Student: Which surface does this antibody Fv cover on its target, a Spo0E family aspartyl-phosphate phosphatase from Bacillaceae?

The target sequence is MFFRTARFLQQNIEEKRIKLQEAQKQNNDNNHEIVEIRHQLDTDLNELQKLLKKIAGKKTKVNVKPV

The starting heavy and light chains are VH: QVQLQESGPGLVKPSETLSLTCTVSGGSISSSGLAPGWIRQPPGKGLEWIGSIFYSGDTNYNPSLKSRVTISVDTSKNQFSLKMNSMTAADTAVYYCARGWPWIVDDIVGQLSIYFDYWGQGTLVTVSS VL: QSALTQPPSVSGAPGQRVAISCTGSSANIGAGNYVHWYQQLPRTAPKLLIYGNGKRESGVPDRFSGSQSGTSASLVITGLQPEDEADYFCQSTDRSTSSEVFGTGTKVTVL

Predicted complex (target, then binder):
Amino acid sequence: MFFRTARFLQQNIEEKRIKLQEAQKQNNDNNHEIVEIRHQLDTDLNELQKLLKKIAGKKTKVNVKPV
Amino acid sequence: QVQLQESGPGLVKPSETLSLTCTVSGGSISSSGLAPGWIRQPPGKGLEWIGSIFYSGDTNYNPSLKSRVTISVDTSKNQFSLKMNSMTAADTAVYYCARGWPWIVDDIVGQLSIYFDYWGQGTLVTVSS
Amino acid sequence: QSALTQPPSVSGAPGQRVAISCTGSSANIGAGNYVHWYQQLPRTAPKLLIYGNGKRESGVPDRFSGSQSGTSASLVITGLQPEDEADYFCQSTDRSTSSEVFGTGTKVTVL
């Protein structure tokens, strides 16, 4: 069972962004590898946004300190 | 390869609303980055961030512009847009759209930074007095 | 209207080293926020050069490097080439306003 953190997800997104850029230099957007990387990016981006919303929700309930 | 292209009027009258559209090709908006954004550059001057929109639909705007800026996404057209009300001569600039990616700054407060890997060519918007 | 301060210009001869400072505050660079760097050739759009303080974007030569310390960041170009003549902008995130902030820009001149 893997614990996912915002920083771990960001690292995965960064790796996939780099892979996507490299694959796009060699192929068009219909390439199976490119399609698969995009799906994985969408998954990771959705998970990151869910996690960030959860973190923001906890801060709103606990602390109203001005910034 | 991902490409971004700004489109909209090059001339706007004072007090009117600017509407610009950024079309993404070579990829989808959902896989083009988490937080696409708009940045402007007055002639001969530096870059000013206008705002970004997250994949969730949440927006983040430059506080000095926030009262007159709206950024939106149309995923079915692979586009995102900028509306800026009450234009003045000071708003004359080249307007860029850009693809943004997250960089986590602070896990505790949910703070992130956005960096922009691909930029459109820019479109000059002149506000005539 | 940037919060990050850069020198207006720096210059060097071909093959030399130039450094571009980017000075912020405790609300942005000093808050541990990362710094990104962009190159803008004349009459072109900015291009991502360095992200996350020191990571080079694909296709950027290793003679470009970035670092961050305290409330400041630095972009260093070694082995200066004529094609490096451009404007350079830093960027960070302001924690107090949750906004992206660019530096004032630096023109690099190759002599």
């Amino acid at each position: 069972m893997f614990f996912r953190t915002a920083r771990f997800l960001q690292q995965n997104i960064e790796e996939k962004r780099i892979k996507l850029q490299e694959a796009q230099k060699q192929n068009n957007d219909n390439n199976h590898e490119i399609v698969e990387i995009r799906h994985q990016l969408d998954t990771d981006l959705n998970e990151l946004q869910k996690l960030l919303k959860k973190i923001a929700g906890k801060k709103t309930k606990v602390n109203v300190k001005p910034v | 390869q991902v490409q971004l292209q700004e489109s909209g009027p090059g001339l706007v009258k004072p007090s009117e609303t600017l509407s610009l559209t950024c079309t993404v090709s070579g990829g989808s908006i959902s896989s083009s980055g988490l937080a696409p954004g708009w940045i402007r550059q007055p002639p001969g001057k530096g870059l000013e961030w206008i705002g970004s929109i997250f994949y969730s639909g949440d927006t983040n705007y430059n506080p000095s512009l926030k009262s007159r800026v709206t950024i939106s996404v149309d995923t079915s057209k692979n586009q995102f847009s900028l509306k800026m009300n009450s234009m003045t001569a000071a708003d004359t600039a080249v307007y860029y759209c850009a693809r943004g990616w997250p960089w986590i700054v602070d896990d505790i407060v949910g703070q992130l930074s956005i960096y922009f890997d691909y930029w459109g060519q820019g479109t000059l918007v002149t506000v005539s007095s | 209207q940037s919060a990050l301060t850069q020198p207006p210009s720096v210059s060097g001869a071909p093959g030399q080293r130039v450094a571009i400072s980017c000075t912020g505050s405790s609300a942005n660079i000093g808050a541990g926020n990362y710094v990104h760097w962009y190159q803008q050739l004349p009459r072109t759009a900015p291009k991502l050069l360095i992200y996350g303080n020191g990571k080079r974007e694909s296709g950027v030569p290793d003679r470009f490097s970035g670092s961050q310390s305290g409330t400041s960041a630095s972009l260093v170009i070694t082995g200066l080439q004529p094609e490096d003549e451009a404007d350079y902008f830093c960027q960070s995130t302001d924690r107090s306003t949750s906004s992206e902030v660019f530096g004032t820009g630096t023109k690099v001149t190759v002599l």

Tutor: It covers a mostly helical face. One stretch presents Gln10, Ile13, Glu14 and Arg17, and another presents Leu41, Asp42, Leu45, Leu48, Gln49 and Leu52, so hydrophobic side chains lie among polar and charged ones. Numbering is sequential along each chain, and residues marked heavy or light belong to the binder. All structures and binding changes here come from a computer model assessing predicted interfaces, with nothing measured. Each mutant is compared with the reference, the best design so far.

Student: What happens with heavy G27W? This CDR-H1 glycine makes a backbone hydrogen bond to the target's Asp29.

Tutor: Predicted binding is about the same, so the reference stands. The tryptophan finds no steady partner, the pose shifts, and light Tyr51 loses contact with the target's Glu14. The bond to Asp29 appears dispensable.

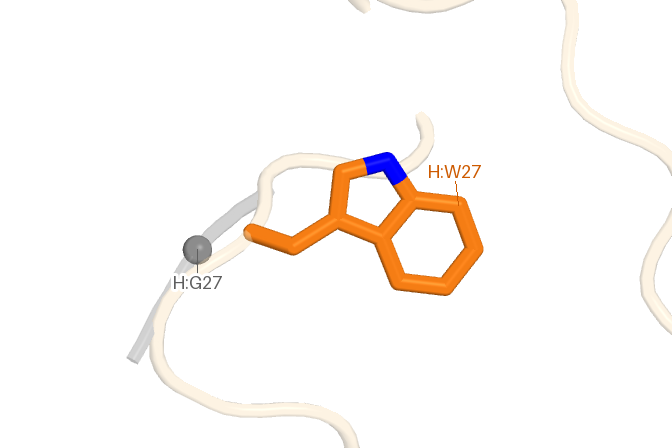
Heavy G27W is shown with the old binder laid onto the new pose and no target residue near enough to draw; close-ups color the old side chain gray, the new orange and target residues blue. Dashes in these pictures mark polar contacts in a single prediction; only those that persist from model to model count as bonds in the text.

Student: And light N28Y, at a CDR-L1 asparagine with no steady target contact?

Tutor: The swap is predicted to leave binding essentially unchanged and is not kept. Tyrosine makes no lasting contact either, so its larger ring probably has nothing to work with.

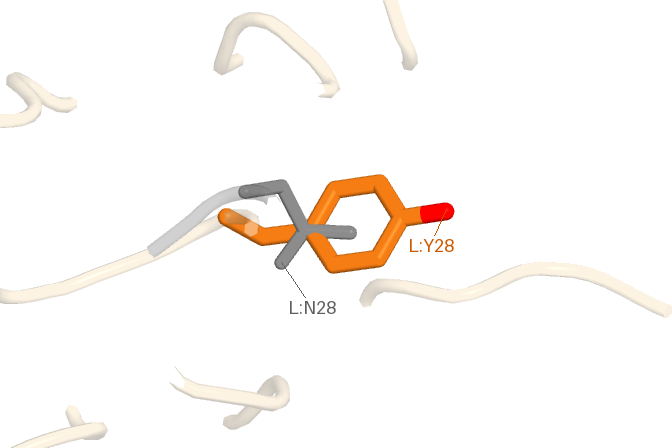
Light N28Y is shown with no target residue close enough to draw.

Student: Heavy Ile104 in CDR-H3 rests against the target's Ala6, Arg7 and Gln10, and its backbone hydrogen-bonds to the latter two. What does I104P do?

Tutor: It is predicted to diminish binding. The pose moves, and proline touches Gln10 and Leu48 without those hydrogen bonds. Proline lacks an amide hydrogen and restricts the backbone, which may spoil the loop's fit.

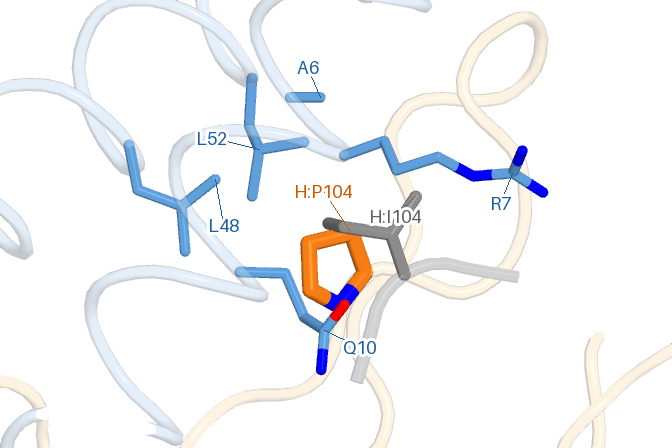
Heavy I104P is shown with the target's Ala6, Arg7, Gln10, Leu48 and Leu52.

Student: How does light S96L fare? That CDR-L3 serine has no regular partner on the target.

Tutor: Predicted binding holds level, and the swap is left behind. Leucine also forms no steady contact. Elsewhere, heavy Ser31 meets the target's Leu45 and the heavy Ser32 backbone bonds to Asn46, but extra contacts need not add up to an advantage.

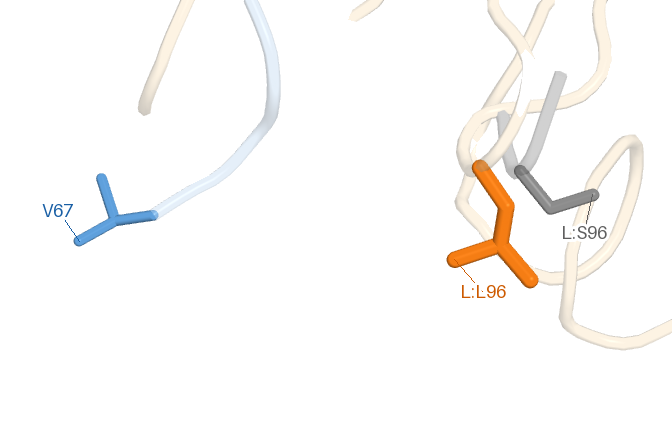
Light S96L is shown with the target's Val67.

Student: Heavy Tyr115 in CDR-H3 lies against the target's Arg17 and hydrogen-bonds to it. What about Y115L?

Tutor: Leucine there is predicted to diminish binding. The mutant has no reliable pose, so its contacts are uncertain. An aromatic ring and a hydroxyl both suit an arginine neighbor, and leucine offers neither.

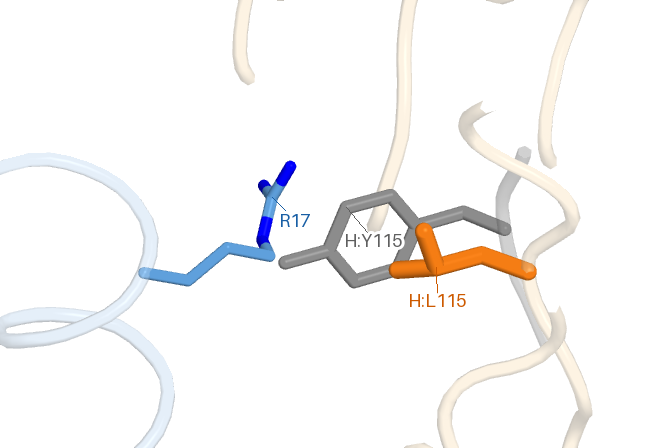
Heavy Y115L is shown with the target's Arg17.

Student: And heavy Y115S, which replaces that same partner of Arg17 with a small side chain bearing a hydroxyl?

Tutor: This is predicted to diminish binding sharply, and again the pose is uncertain. Serine is probably too short to put its hydroxyl where tyrosine's was. Together, the two swaps suggest that bulk helps and that tyrosine's ring and reach help further.

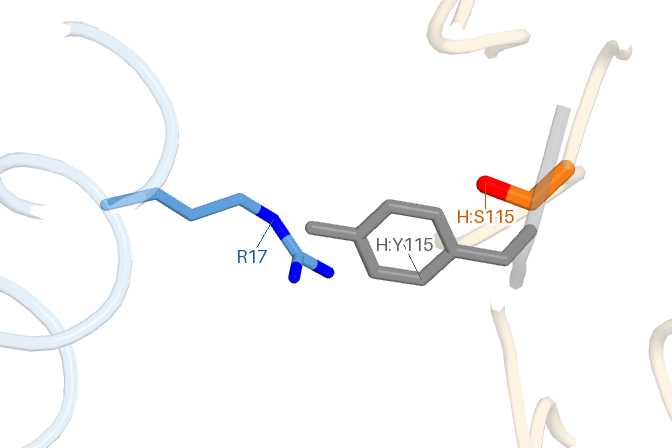
Heavy Y115S is shown beside the target's Arg17.

Student: Heavy Ser31 in CDR-H1 only grazes the target's Asp42. What comes of S31R?

Tutor: The swap is predicted to diminish binding. Arginine could in principle pair with aspartate, but it makes no steady contact. The pose shifts and heavy Ser32 engages Asp42 instead, so the long side chain may fit this loop poorly.

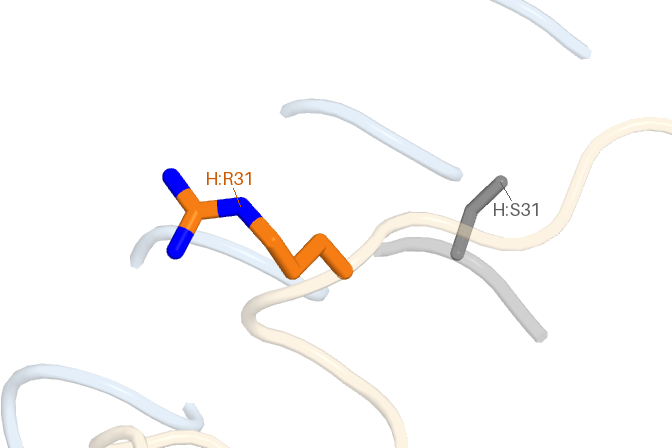
Heavy S31R is shown with the old binder laid onto the new pose and no target residue in drawing range.

Student: What about light T93L, at a CDR-L3 threonine that makes no steady target contact?

Tutor: It is predicted to boost binding, and this mutant becomes the reference. Leucine has no steady target contact either. However, heavy Ile29 now meets the target's Arg38 and heavy Ser31 settles against Asp42 and Leu45, while light Ser58 loses its bond to Glu22. The effect is presumably indirect, perhaps through the way the antibody's loops support one another.

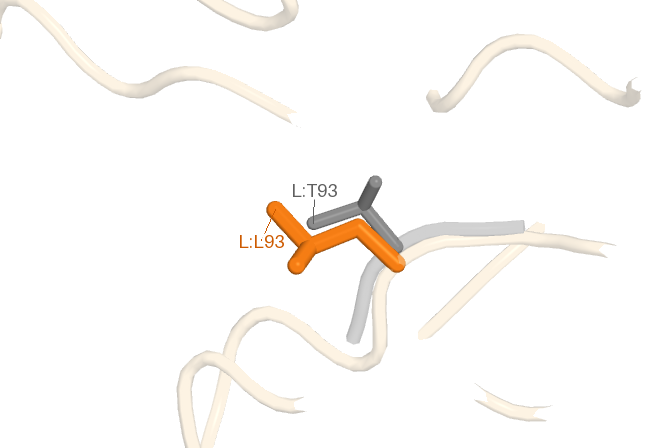
Light T93L is shown with no target residue near enough to include.

Student: Heavy Tyr55 in CDR-H2 has no lasting contact with the target. How does Y55H compare?

Tutor: Histidine is predicted to diminish binding. It does touch the target's Leu45 and hydrogen-bond to Asn46, but heavy Ile29 leaves Arg38 and heavy Ser31 leaves Asp42. The new contacts may not make up for the rearrangement of CDR-H1.

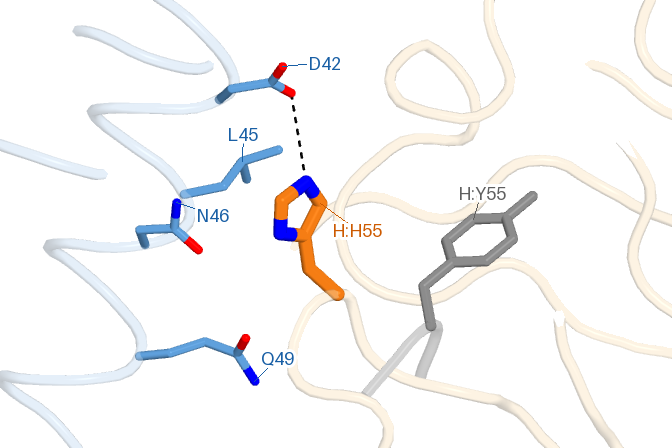
Heavy Y55H is shown with the target's Asp42, Leu45, Asn46 and Gln49.

Student: Its neighbor, heavy Phe54, just brushes the target's Gln49. What does F54Y do?

Tutor: That swap is predicted to diminish binding substantially. Tyrosine still only brushes Gln49, but the pose changes and heavy Ile29 and Ser31 lose packing against the target. The added hydroxyl may be hard to accommodate, though the local contacts do not explain so large an effect.

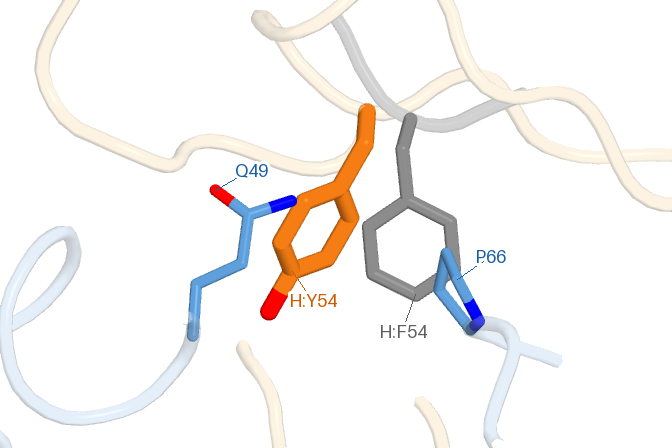
Heavy F54Y is shown with the target's Gln49 and Pro66.

Student: And heavy Q111G? This CDR-H3 glutamine has no steady target partner.

Tutor: Glycine is predicted to diminish binding greatly. It makes no steady contact itself, yet the pose shifts and heavy Ile29 and Ser31 again lose packing. Glycine allows more backbone freedom, so it may loosen a long loop whose shape matters.

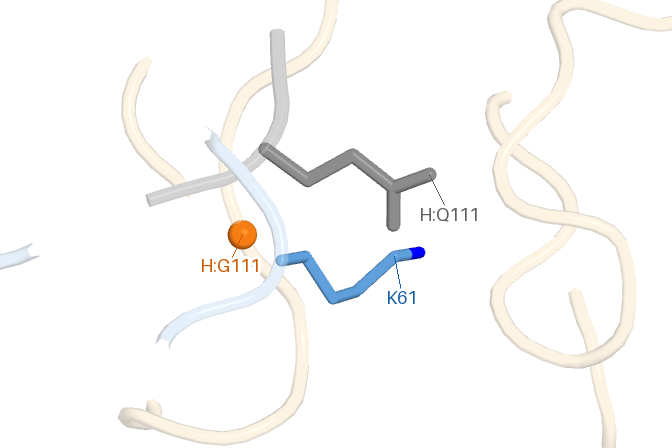
Heavy Q111G is shown with the target's Lys61.

Student: Heavy Trp101 in CDR-H3 nestles against the target's Ile13, Arg17, Leu41 and Leu45. What is the outcome of W101F?

Tutor: It is predicted to diminish binding by a wide margin. Phenylalanine touches the same residues, although heavy Ile29 loses Arg38. The smaller ring probably fills this largely hydrophobic patch less completely, so keeping the same neighbors need not mean keeping the fit.

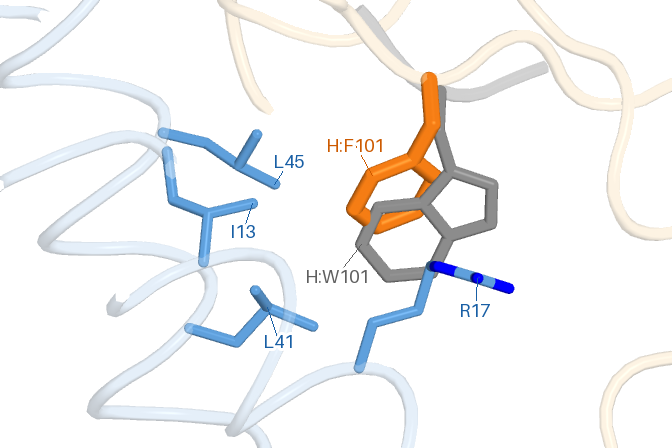
Heavy W101F is shown with the target's Ile13, Arg17, Leu41 and Leu45.

Student: Heavy Trp103, in the same loop, lies across the target's Gln10 and Glu14. What about W103H?

Tutor: The model predicts that this diminishes binding. Histidine keeps Gln10 but loses Glu14, and the heavy Ile104 backbone no longer bonds to the target's Arg7. The smaller ring seems unable to span the same surface.

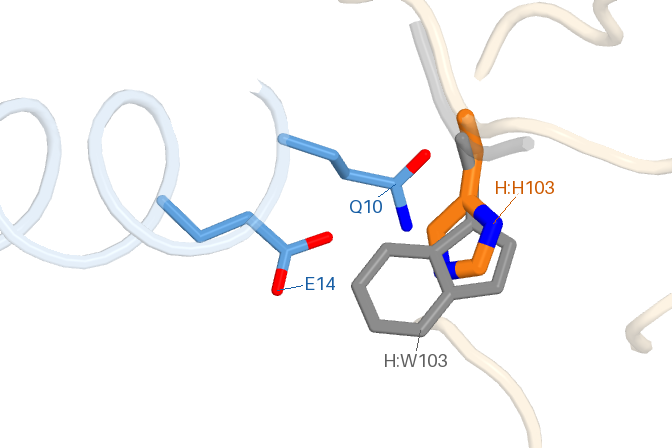
Heavy W103H is shown with the target's Gln10 and Glu14.

Student: And if heavy W103L replaces that tryptophan over Gln10 and Glu14?

Tutor: Here the swap is predicted to diminish binding severely. Leucine also retains only Gln10, the pose moves, and CDR-H1 loses packing. Since histidine costs less, a flat ring with some polarity probably suits this spot better than a purely aliphatic group.

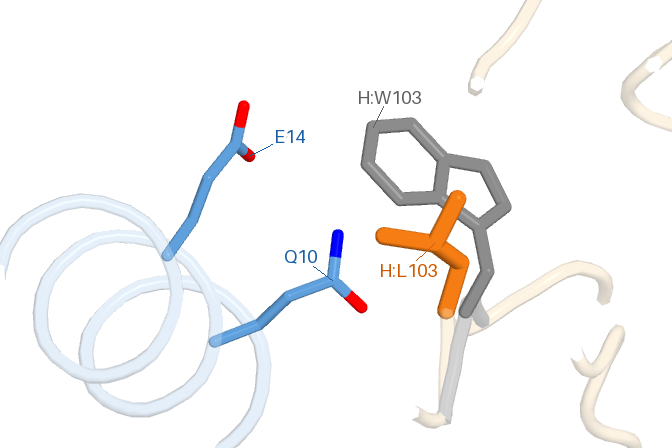
Heavy W103L is shown beside the target's Gln10 and Glu14.

Student: Back at heavy Ile104, with its packing on the target's Ala6, Arg7 and Gln10 and its backbone bonds, what does I104E do?

Tutor: Glutamate is predicted to diminish binding strongly. Despite the positive Arg7 nearby, it merely skims Gln10, the backbone bonds disappear and the pose shifts. Taken with proline, this suggests the site needs both nonpolar packing and a backbone able to hydrogen-bond.

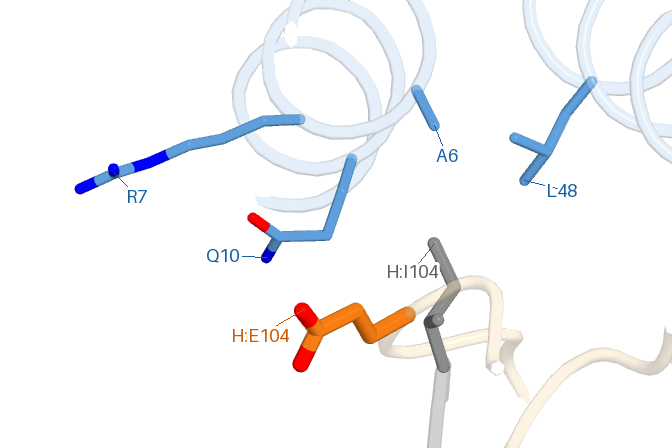
Heavy I104E is shown with the target's Ala6, Arg7, Gln10 and Leu48.

Student: What about heavy S113T, at a CDR-H3 serine without a steady target contact?

Tutor: This swap is predicted to boost binding and joins light T93L in the new reference. Threonine forms no steady contact itself. Heavy Ser28 now hydrogen-bonds to the target's Asp42, which heavy Ser31 releases, and heavy Ile29 moves from Arg38 onto Asp42 and Leu45. The branched side chain may steady CDR-H3 and so alter how CDR-H1 sits, but that is an inference.

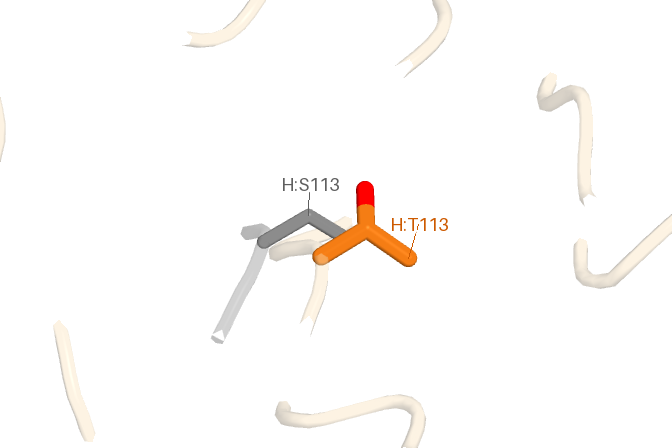
Heavy S113T is shown with no target residue close enough to appear.

Student: Heavy Asp117 in CDR-H3 forms a salt bridge with the target's Arg17. How does D117A fare?

Tutor: Alanine is predicted to diminish binding, so the reference stays. It scarcely touches Arg17, and heavy Ser28 and Ile29 lose their contacts around the target's Asp42. Removing a negative partner of the arginine is the likeliest cause.

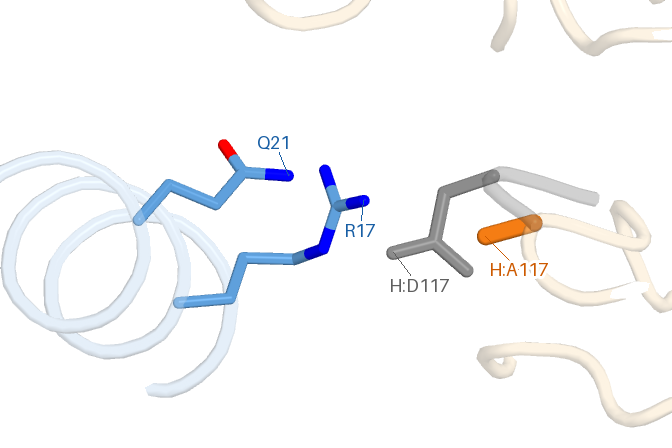
Heavy D117A is shown with the target's Arg17 and Gln21.

Student: Which design comes out best overall?

Tutor: The one carrying light T93L and heavy S113T. Together they are predicted to boost binding greatly over the start, and the modelled interface is confident.

Its sequences are VH: QVQLQESGPGLVKPSETLSLTCTVSGGSISSSGLAPGWIRQPPGKGLEWIGSIFYSGDTNYNPSLKSRVTISVDTSKNQFSLKMNSMTAADTAVYYCARGWPWIVDDIVGQLTIYFDYWGQGTLVTVSS VL: QSALTQPPSVSGAPGQRVAISCTGSSANIGAGNYVHWYQQLPRTAPKLLIYGNGKRESGVPDRFSGSQSGTSASLVITGLQPEDEADYFCQSLDRSTSSEVFGTGTKVTVL

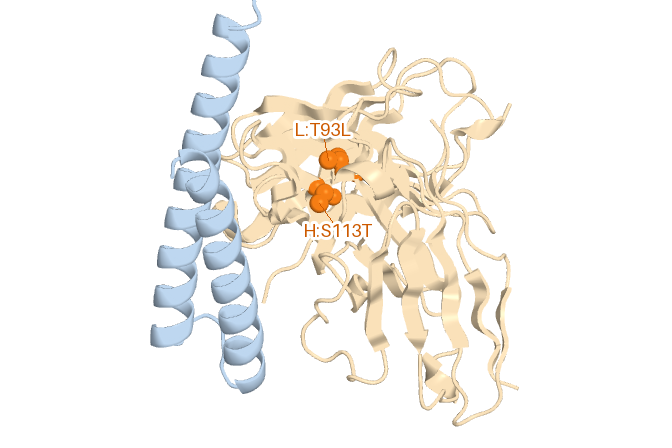
The whole final complex is shown with the target pale blue, the binder pale orange, and light T93L and heavy S113T as orange spheres.

Student: So what does this target want from a binder?

Tutor: The predictions favor an interface built around CDR-H3. They prefer tryptophan at heavy 101 over the target's Ile13, Leu41 and Leu45, another at heavy 103 across Gln10 and Glu14, and isoleucine at heavy 104, with its backbone free to bond to Arg7 and Gln10. The target's Arg17 is best served by tyrosine at heavy 115 and a negative charge at heavy 117. Light Glu57 also pairs with Arg17, and light Lys55 with the target's Glu14, although neither light position is varied here.

Around that core, the predictions favor CDR-H1 lying against the target's Asp42 and Leu45, with leucine at light 93 and threonine at heavy 113 apparently helping indirectly. They argue against shrinking the aromatic side chains at heavy 101, 103 and 115, putting proline or glutamate at heavy 104, or placing glycine at heavy 111. They also favor leaving heavy Ser31, Phe54 and Tyr55 alone, since even a residue with little target contact may help hold the pose.